The starting design is an antibody Fv directed at the pentacotripeptide-repeat region of a PRORP domain-containing protein from Mesangiospermae. All structures and outcomes here are computed rather than measured.

Target: MIRSGCHPNEETFNVLISAFCKNEDFDGAVQVLREMVRRSVPFDSRTVHQVCNGLEHQGKYQLAKELLKELEAKKFLQEPLGN

Starting design: VH: EVQLVESGGGLVQPGRSLRLSCAASGFISLLDIMHWVRQAPGKGLEWVSGIIGFDDKTDYADSVKGRFTISRDNAKNSLYLQMNSLRAEDTALYYCAKSLLPFGGVPLGFDYWGQGTLVTVSS VL: DIQMTQSPSSLSASVGDRVTITCRASQSIYNFLNWFQHKPGKAPKLLIYGASSLQSGVPSRFSGSGSGTDFTLTISSLQPEDFATYYCQQSYLNSYRTFGQGTKLEIK

In silico complex, binder last:
Amino acid sequence: MIRSGCHPNEETFNVLISAFCKNEDFDGAVQVLREMVRRSVPFDSRTVHQVCNGLEHQGKYQLAKELLKELEAKKFLQEPLGN
Amino acid sequence: EVQLVESGGGLVQPGRSLRLSCAASGFISLLDIMHWVRQAPGKGLEWVSGIIGFDDKTDYADSVKGRFTISRDNAKNSLYLQMNSLRAEDTALYYCAKSLLPFGGVPLGFDYWGQGTLVTVSS
Amino acid sequence: DIQMTQSPSSLSASVGDRVTITCRASQSIYNFLNWFQHKPGKAPKLLIYGASSLQSGVPSRFSGSGSGTDFTLTISSLQPEDFATYYCQQSYLNSYRTFGQGTKLEIK
């Protein structure tokens, strides 16, 4: 179903995450990932790994852990997001 | 680059305990799954146990459940296997391994293995 | 509990042969299927992940196919260094893993 006539896709979100990661703004990258989850936009494991590794290297261990628990609670470990 | 080195293997009598260690020389993250895998003489590979980095959720093969405990120490980049009530059939080369936690249902390739440490359970 | 059944248990082949090994899961594991090569005295080596994805540094003569419950490893032209034992492994749920019983590939 088309909603609002605007339909950001996985590529659009990945470009945004890459830009945040390149600027070492991993807090911003987390917010993009959370928005992808909210919208049920598919993403791959490499994206989660890039963001979480960045957070860990900045000492933001608790934020990385919170993100991973959110993803696990939404069952992203076993099945891709729906359409 | 991660290198994994197991230690603590040896000869023990049935019913006794042994603790295996696995030291990682590189970065270990919340995104890692750490494993113990074993191979008994003349047999194939058998997965023993795993632990997920971010929440410490553990799983065990039925053959070791209740007797073995996997744990890790993030500060020391180390993985452990406490083996209680050992049996002759626990005799094996024990490997430490690392894999990546997948998200979004997309499998990842990336495994590191140690060289193994030999456990012999014999009277 | 997810059981993995490999076929055949052993196989004799000559250098240059095309080799096919199959693996069946007792329930759907989607594409969470890995193939490992294991040589005596060495750690296992990941060849294929996600049923069909080639691990970095693995020769392109190795390929994997299948999804759900039925999977295949193919070696398109067998080389002397390919004589080893091959294992499939499911990685579907949490940290839980199951290996197949292995396929020993021997020189004819």

Numbering is sequential along each chain. Binder residues are labelled VH or VL, and unlabelled residues belong to the target.

The Fv sits mainly on the target's helices. In CDR-H1, VH Phe27 and VH Leu30 meet Glu56, while VH Leu31 rests against His49, Cys52 and Leu68. CDR-H2 faces Leu68, Lys69 and Glu72. CDR-H3 places VH Phe103 among Ser45, Val48, Leu68, Leu71 and Leu77, and forms backbone hydrogen bonds to Ser45, His49 and Phe76. This design is the first incumbent, the best so far, from which each candidate is made and against which it is judged.

## Candidate 1

VH L30M/F54L is combined with VL F32P/Y92V. VH Leu30 contacts Glu56, Ala64 and Lys65, VH Phe54 covers Leu68, Lys69 and Glu72, and both VL aromatics graze Gln78. Modeling suggests a large loss of affinity. No reliable pose emerges, so the responsible mutation cannot be identified.

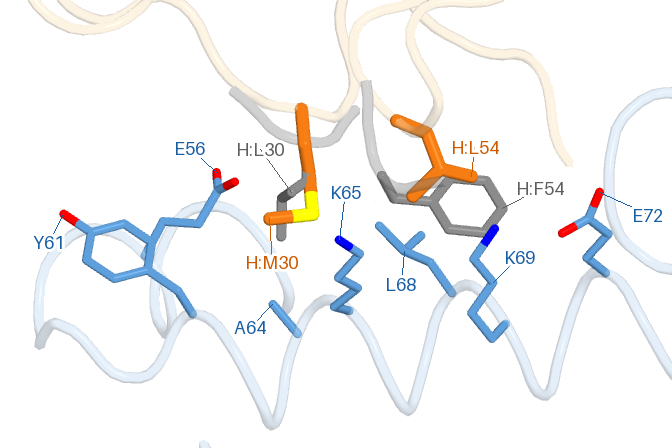
VH L30M/F54L near Glu56, Lys65, Leu68 and Glu72, with old side chains gray, new ones orange and target residues blue. Only one of the repeated predictions is pictured each time, with dashes for its possible hydrogen bonds; only those that persist from model to model count as bonds in the text.

## Candidate 2

VH P102L and VL Y92L replace residues that brush Ser45 and Leu77, and Gln78 and Glu79, respectively. Predicted binding resembles the incumbent's, and neither is kept. VH Leu102 leans on Gln78 and the VL Leu92 backbone hydrogen-bonds to it, apparently adding little.

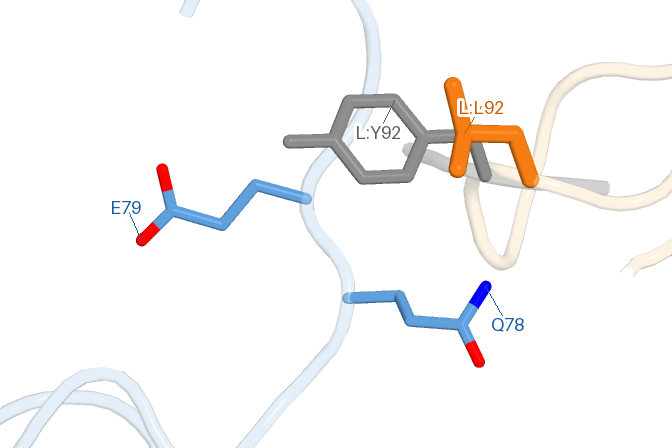
VL Y92L beside Gln78 and Glu79.

## Candidate 3

VH L100H alters a CDR-H3 residue lying against His49, and VL Y30F one without steady contact. The computed verdict is an impaired binder. VH His100 still meets His49, and VH Phe27 and VH Phe103 gain Asn53 and Phe43 respectively, so the contacts do not explain the decline.

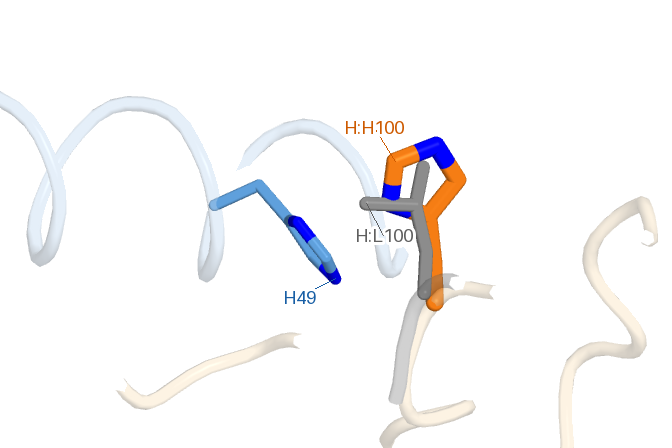
VH L100H beside His49.

## Candidate 4

In VH D55N/L108I, the original aspartate lies close to the like-charged Glu72, and the leucine rests on Ser45 and His49. Predicted binding strength is higher, and this candidate becomes the incumbent. VH Asn55 hydrogen-bonds to Glu72, VH Ile108 makes lighter contact, and VH Phe103 gains His49. Exchanging repulsion for a hydrogen bond is the likeliest cause, although the mutations are not separated.

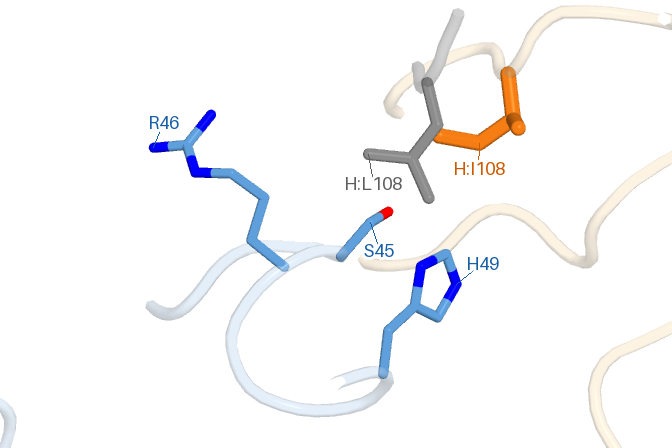
VH L108I near Ser45, Arg46 and His49.

## Candidate 5

VH G53I changes a CDR-H2 glycine with no steady contact, and VL F32S removes a ring that skims Gln78. Judged against the incumbent, the pair improves predicted binding and is carried forward. Neither new residue holds a steady contact, but the pose shifts: VH Ile52 reaches Pro80 and Leu81, while VH Gly104 loses its bond to Phe76. The benefit is probably indirect.

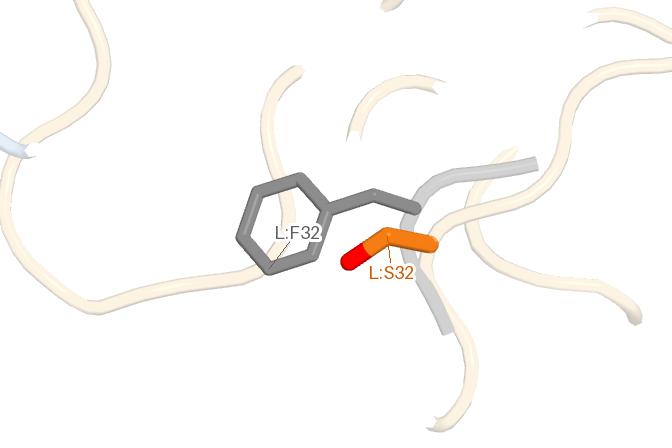
VL F32S, with the old binder laid onto the new pose and no target residue close enough to draw.

## Candidate 6

VH F54L is paired with VL S95R. The phenylalanine now spans Leu68, Lys69, Glu72 and Leu77, and the serine grazes Glu79 through Leu81. The prediction is sharply reduced binding. VH Leu54 keeps only Leu68 and Lys69, VL Arg95 just reaches Gly82, and VH Phe103 loses His49. Leucine seems too small to cover the ring's patch.

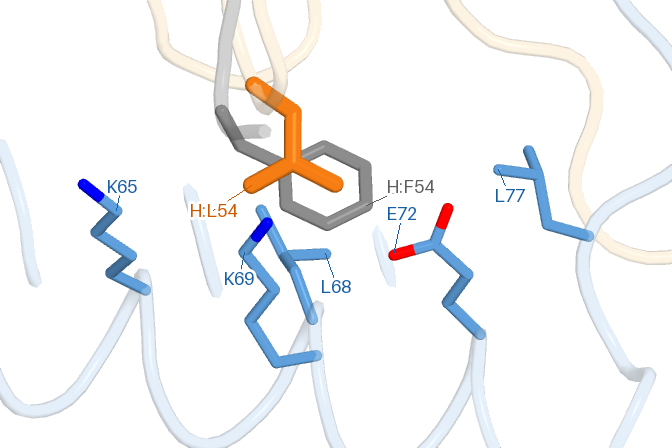
VH F54L among Lys65, Leu68, Lys69, Glu72 and Leu77.

## Candidate 7

VH S29P/F54R/F103L accompanies VL N94D. VH Ser29 hydrogen-bonds to Glu56, both phenylalanines contact Leu68 and Leu77, and VL Asn94 pairs backbones with Glu79. Modeling suggests a steep fall in affinity and yields no dependable pose. Losing both rings is a plausible cause, as is placing an aspartate near Glu79.

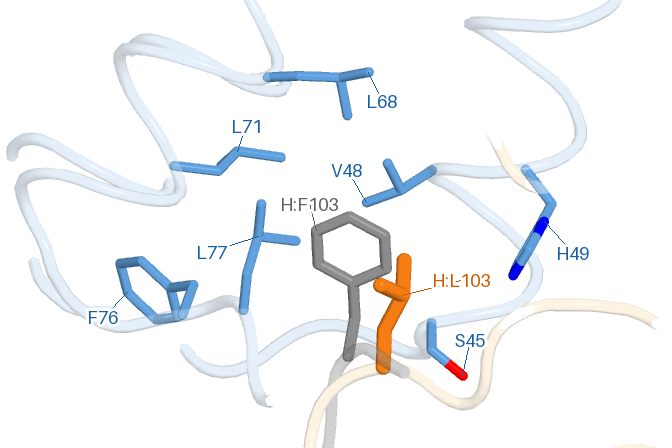
VH F103L among Ser45, Val48, His49, Leu68, Leu71 and Leu77.

## Candidate 8

VH L30I/D59L/F103W/G104K spans all the heavy-chain CDRs. The leucine contacts Glu56, Tyr61, Ala64 and Lys65, the aspartate Leu81, and the phenylalanine the patch around Val48, while the glycine brushes Phe76. Predicted binding trails the incumbent's. VH Trp103 hydrogen-bonds to His49 and Gln78, and VH Lys104 engages Lys75 through Gln78. However, VH Ile30 trades Tyr61 for Leu68, VH Leu59 leaves Leu81, and VH Leu101 loses its bond to His49. The added bulk may displace useful contacts.

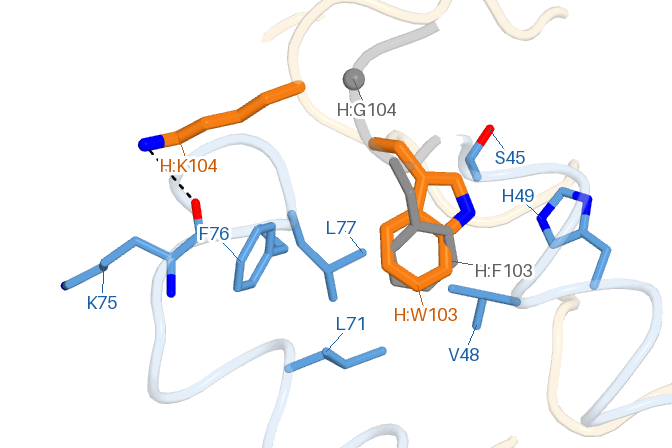
VH F103W/G104K near Ser45, His49, Lys75, Phe76 and Leu77.

## Candidate 9

VH F54K/K57R/L101R joins VL S95L. Besides the ring over Leu68, this alters a lysine salt-bridged to Glu72, a leucine touching His49, Leu77 and Pro80, and a serine skimming Glu79 through Leu81. The computed verdict is a severely impaired binder. No pose is trustworthy, but charged side chains probably suit these leucine-rich surfaces poorly.

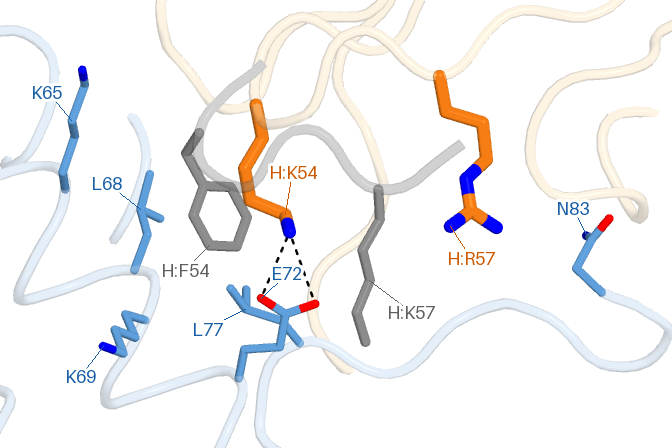
VH F54K/K57R near Leu68, Lys69, Glu72 and Leu77.

## Candidate 10

VH F54L again replaces the ring spanning Leu68, Lys69, Glu72 and Leu77, now with VL L93T, whose leucine grazes Glu79 and Pro80. Predicted binding strength is far lower. VL Thr93 has no steady contact, and VH Leu54 again loses Glu72 and Leu77. The same result with different partners implicates the loss of VH Phe54.

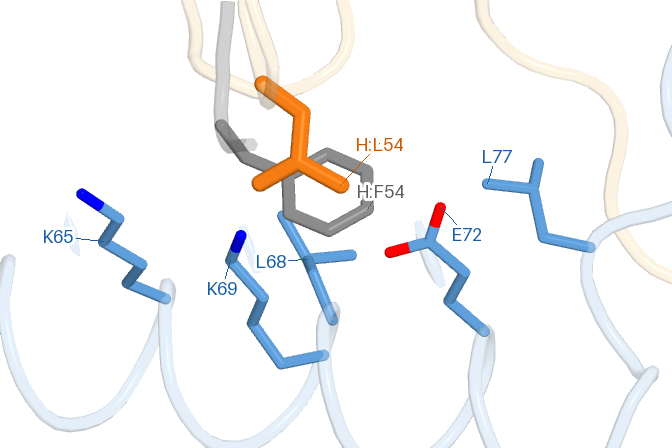
VH F54L facing Lys65, Leu68, Lys69, Glu72 and Leu77.

## Candidate 11

VH D59N/F103T is combined with VL L93R/S95R. The aspartate touches Leu81, the phenylalanine sits between Val48, Leu71 and their neighbours, and both VL residues brush Glu79 and Pro80. Against the incumbent, predicted binding is essentially unchanged, and nothing is kept. VH Thr103 gives up Val48, Leu68 and Leu71 but hydrogen-bonds to His49 and the Ser45 backbone, while VH Asn59 bonds to the Leu81 backbone. The arginines make little or no contact. Polar bonds may offset the lost packing, and the tolerance of VL S95R here further implicates VH F54L in candidate 6.

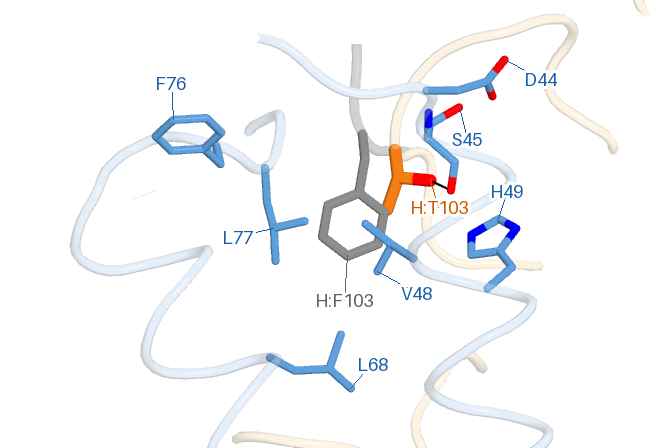
VH F103T near Ser45, Val48, His49 and Leu77.

## Candidate 12

VH L100S/F110N comes with VL Y30G/Y92I. Of the original residues, only VH Leu100 steadily touches the target, at His49. The prediction is enhanced binding, and this becomes the incumbent. VH Ser100 only grazes His49, and VL Ile92 reaches Leu81 as VH Ile52 leaves Pro80 and Leu81. Backbone bonds return from VH Gly104 to Phe76 and from VH Val106 to Ser45, and VH Ile108 settles on Ser45. A smaller side chain may let CDR-H3 seat better, though no mutation is isolated.

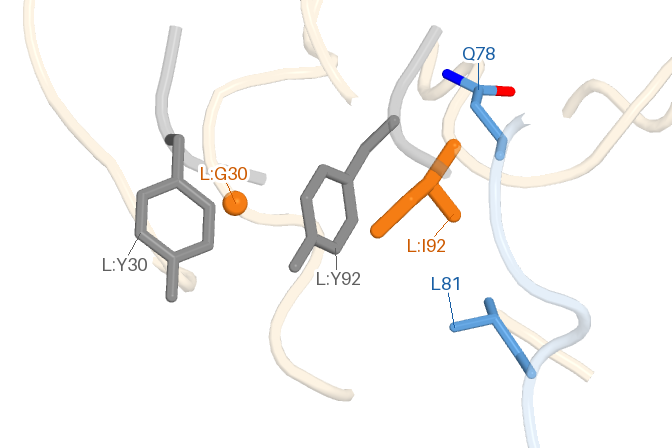
VL Y92I/Y30G with Gln78 and Leu81.

## Candidate 13

VH S29Y/L31N/F103M accompanies VL L93G. The serine bonds to Glu56, VH Leu31 contacts His49, Cys52 and Leu68, the phenylalanine reaches Leu71 and its neighbours, and VL Leu93 now lies along Glu79 through Leu81. Modeling suggests much weaker affinity. VH Tyr29 hydrogen-bonds to His57 and VH Asn31 to His49, but the latter loses Cys52. VH Met103 loses Leu71 and the Ser45 bond, VL Gly93 only skims the loop, and VH Ile108 loosens. The scattered losses probably outweigh the new bonds.

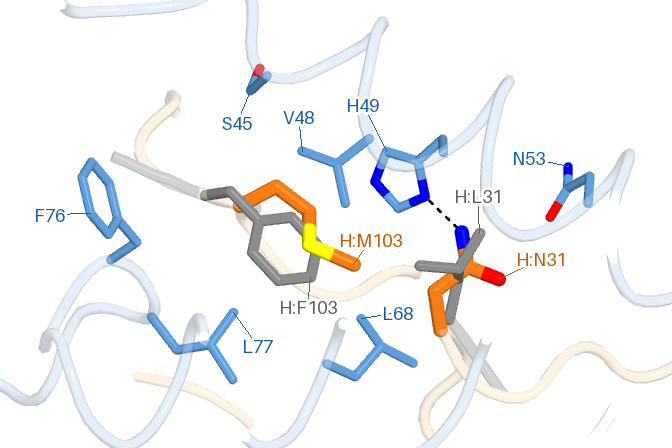
VH F103M/L31N near Ser45, Val48, His49, Asn53 and Leu68.

## Candidate 14

VH P102N joins VL S32F/I92L/L93R. The proline touches Gln78, the serine hydrogen-bonds to it, and the isoleucine and leucine both meet Leu81. Predicted binding matches the incumbent's, which stays. VH Asn102, VL Leu92 and VL Asn94 form backbone bonds to Gln78, VL Phe32 rests against it, and VL Arg93 keeps only Pro80. This target loop seems to accept alternative contacts.

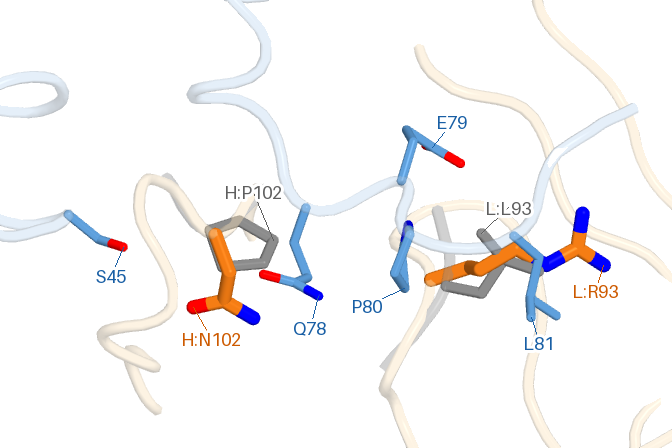
VL L93R and VH P102N near Ser45 and Gln78 through Leu81.

## Candidate 15

VH F54E/S100H/F103L is combined with VL S91H. Both rings contact Leu68 and Leu77, while the serines graze His49 (VH) and Gln78 (VL). The computed verdict is a greatly impaired binder, with no credible pose. Glutamate in place of VH Phe54 would plausibly sacrifice packing and repel Glu72.

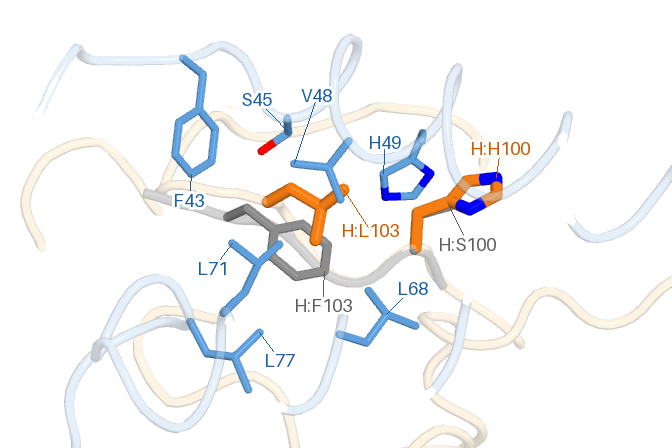
VH F103L/S100H near Ser45, Val48, His49 and Leu68, with the variant laid onto the earlier design's pose.

## Candidate 16

VH M34E/S100L changes a methionine without steady contact and the serine skimming His49. Predicted binding strength is lower. VH Leu100 regains His49, VH Lys57 forms a salt bridge with Glu72, and VL Asn94 meets Leu77, so the contacts leave the decline unexplained. Renewed bulk beside His49 may contribute, as may a charge at the normally buried VH position 34.

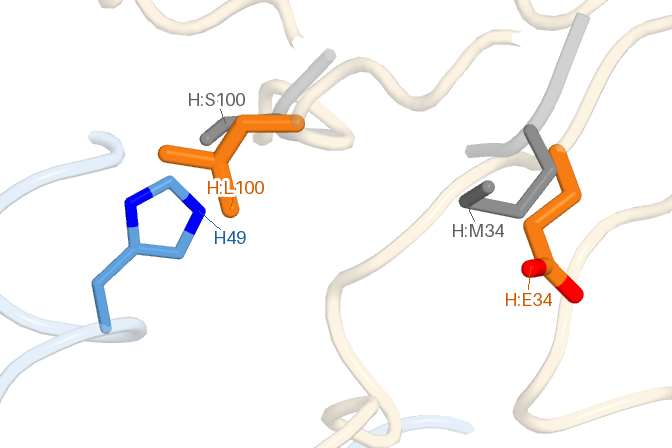
VH S100L/M34E with His49.

## What the target wants

Candidate 12 is the best design overall, carrying VH G53I/D55N/L100S/L108I/F110N and VL Y30G/F32S/Y92I. It has a confidently modelled interface and is predicted to bind far better than the start.

Final design: VH: EVQLVESGGGLVQPGRSLRLSCAASGFISLLDIMHWVRQAPGKGLEWVSGIIIFNDKTDYADSVKGRFTISRDNAKNSLYLQMNSLRAEDTALYYCAKSSLPFGGVPIGNDYWGQGTLVTVSS VL: DIQMTQSPSSLSASVGDRVTITCRASQSIGNSLNWFQHKPGKAPKLLIYGASSLQSGVPSRFSGSGSGTDFTLTISSLQPEDFATYYCQQSILNSYRTFGQGTKLEIK

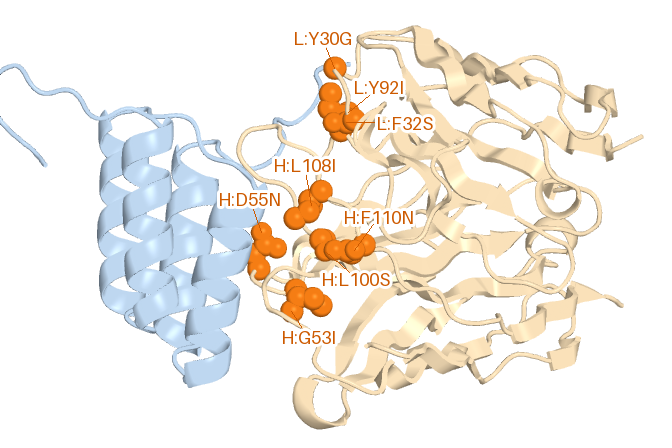
The final complex, with the target pale blue, the binder pale orange and side chains that differ from the start as orange spheres.

The predictions favor hydrophobic coverage of the surface around Leu68 and Leu77, above all by VH Phe54, since every candidate replacing it fares far worse. VH Leu30, VH Leu31 and VH Phe103 extend that coverage, although a threonine that hydrogen-bonds at VH position 103 is tolerated in one combination. Polar partners suit the edges: VH Ser29 at Glu56, and a neutral amide at VH position 55 beside Glu72.

They also favor a small residue at VH position 100 and preserved CDR-H3 backbone bonds to Ser45, His49 and Phe76. The loop from Gln78 to Leu81 accommodates aliphatic residues at VL positions 92 and 93, but is permissive. Because mutations come in groups, these preferences remain inferences. The changes to avoid, on this evidence, are removing the VH Phe54 ring, placing acid near Glu72, and adding CDR-H3 bulk that gains new contacts at the expense of established ones.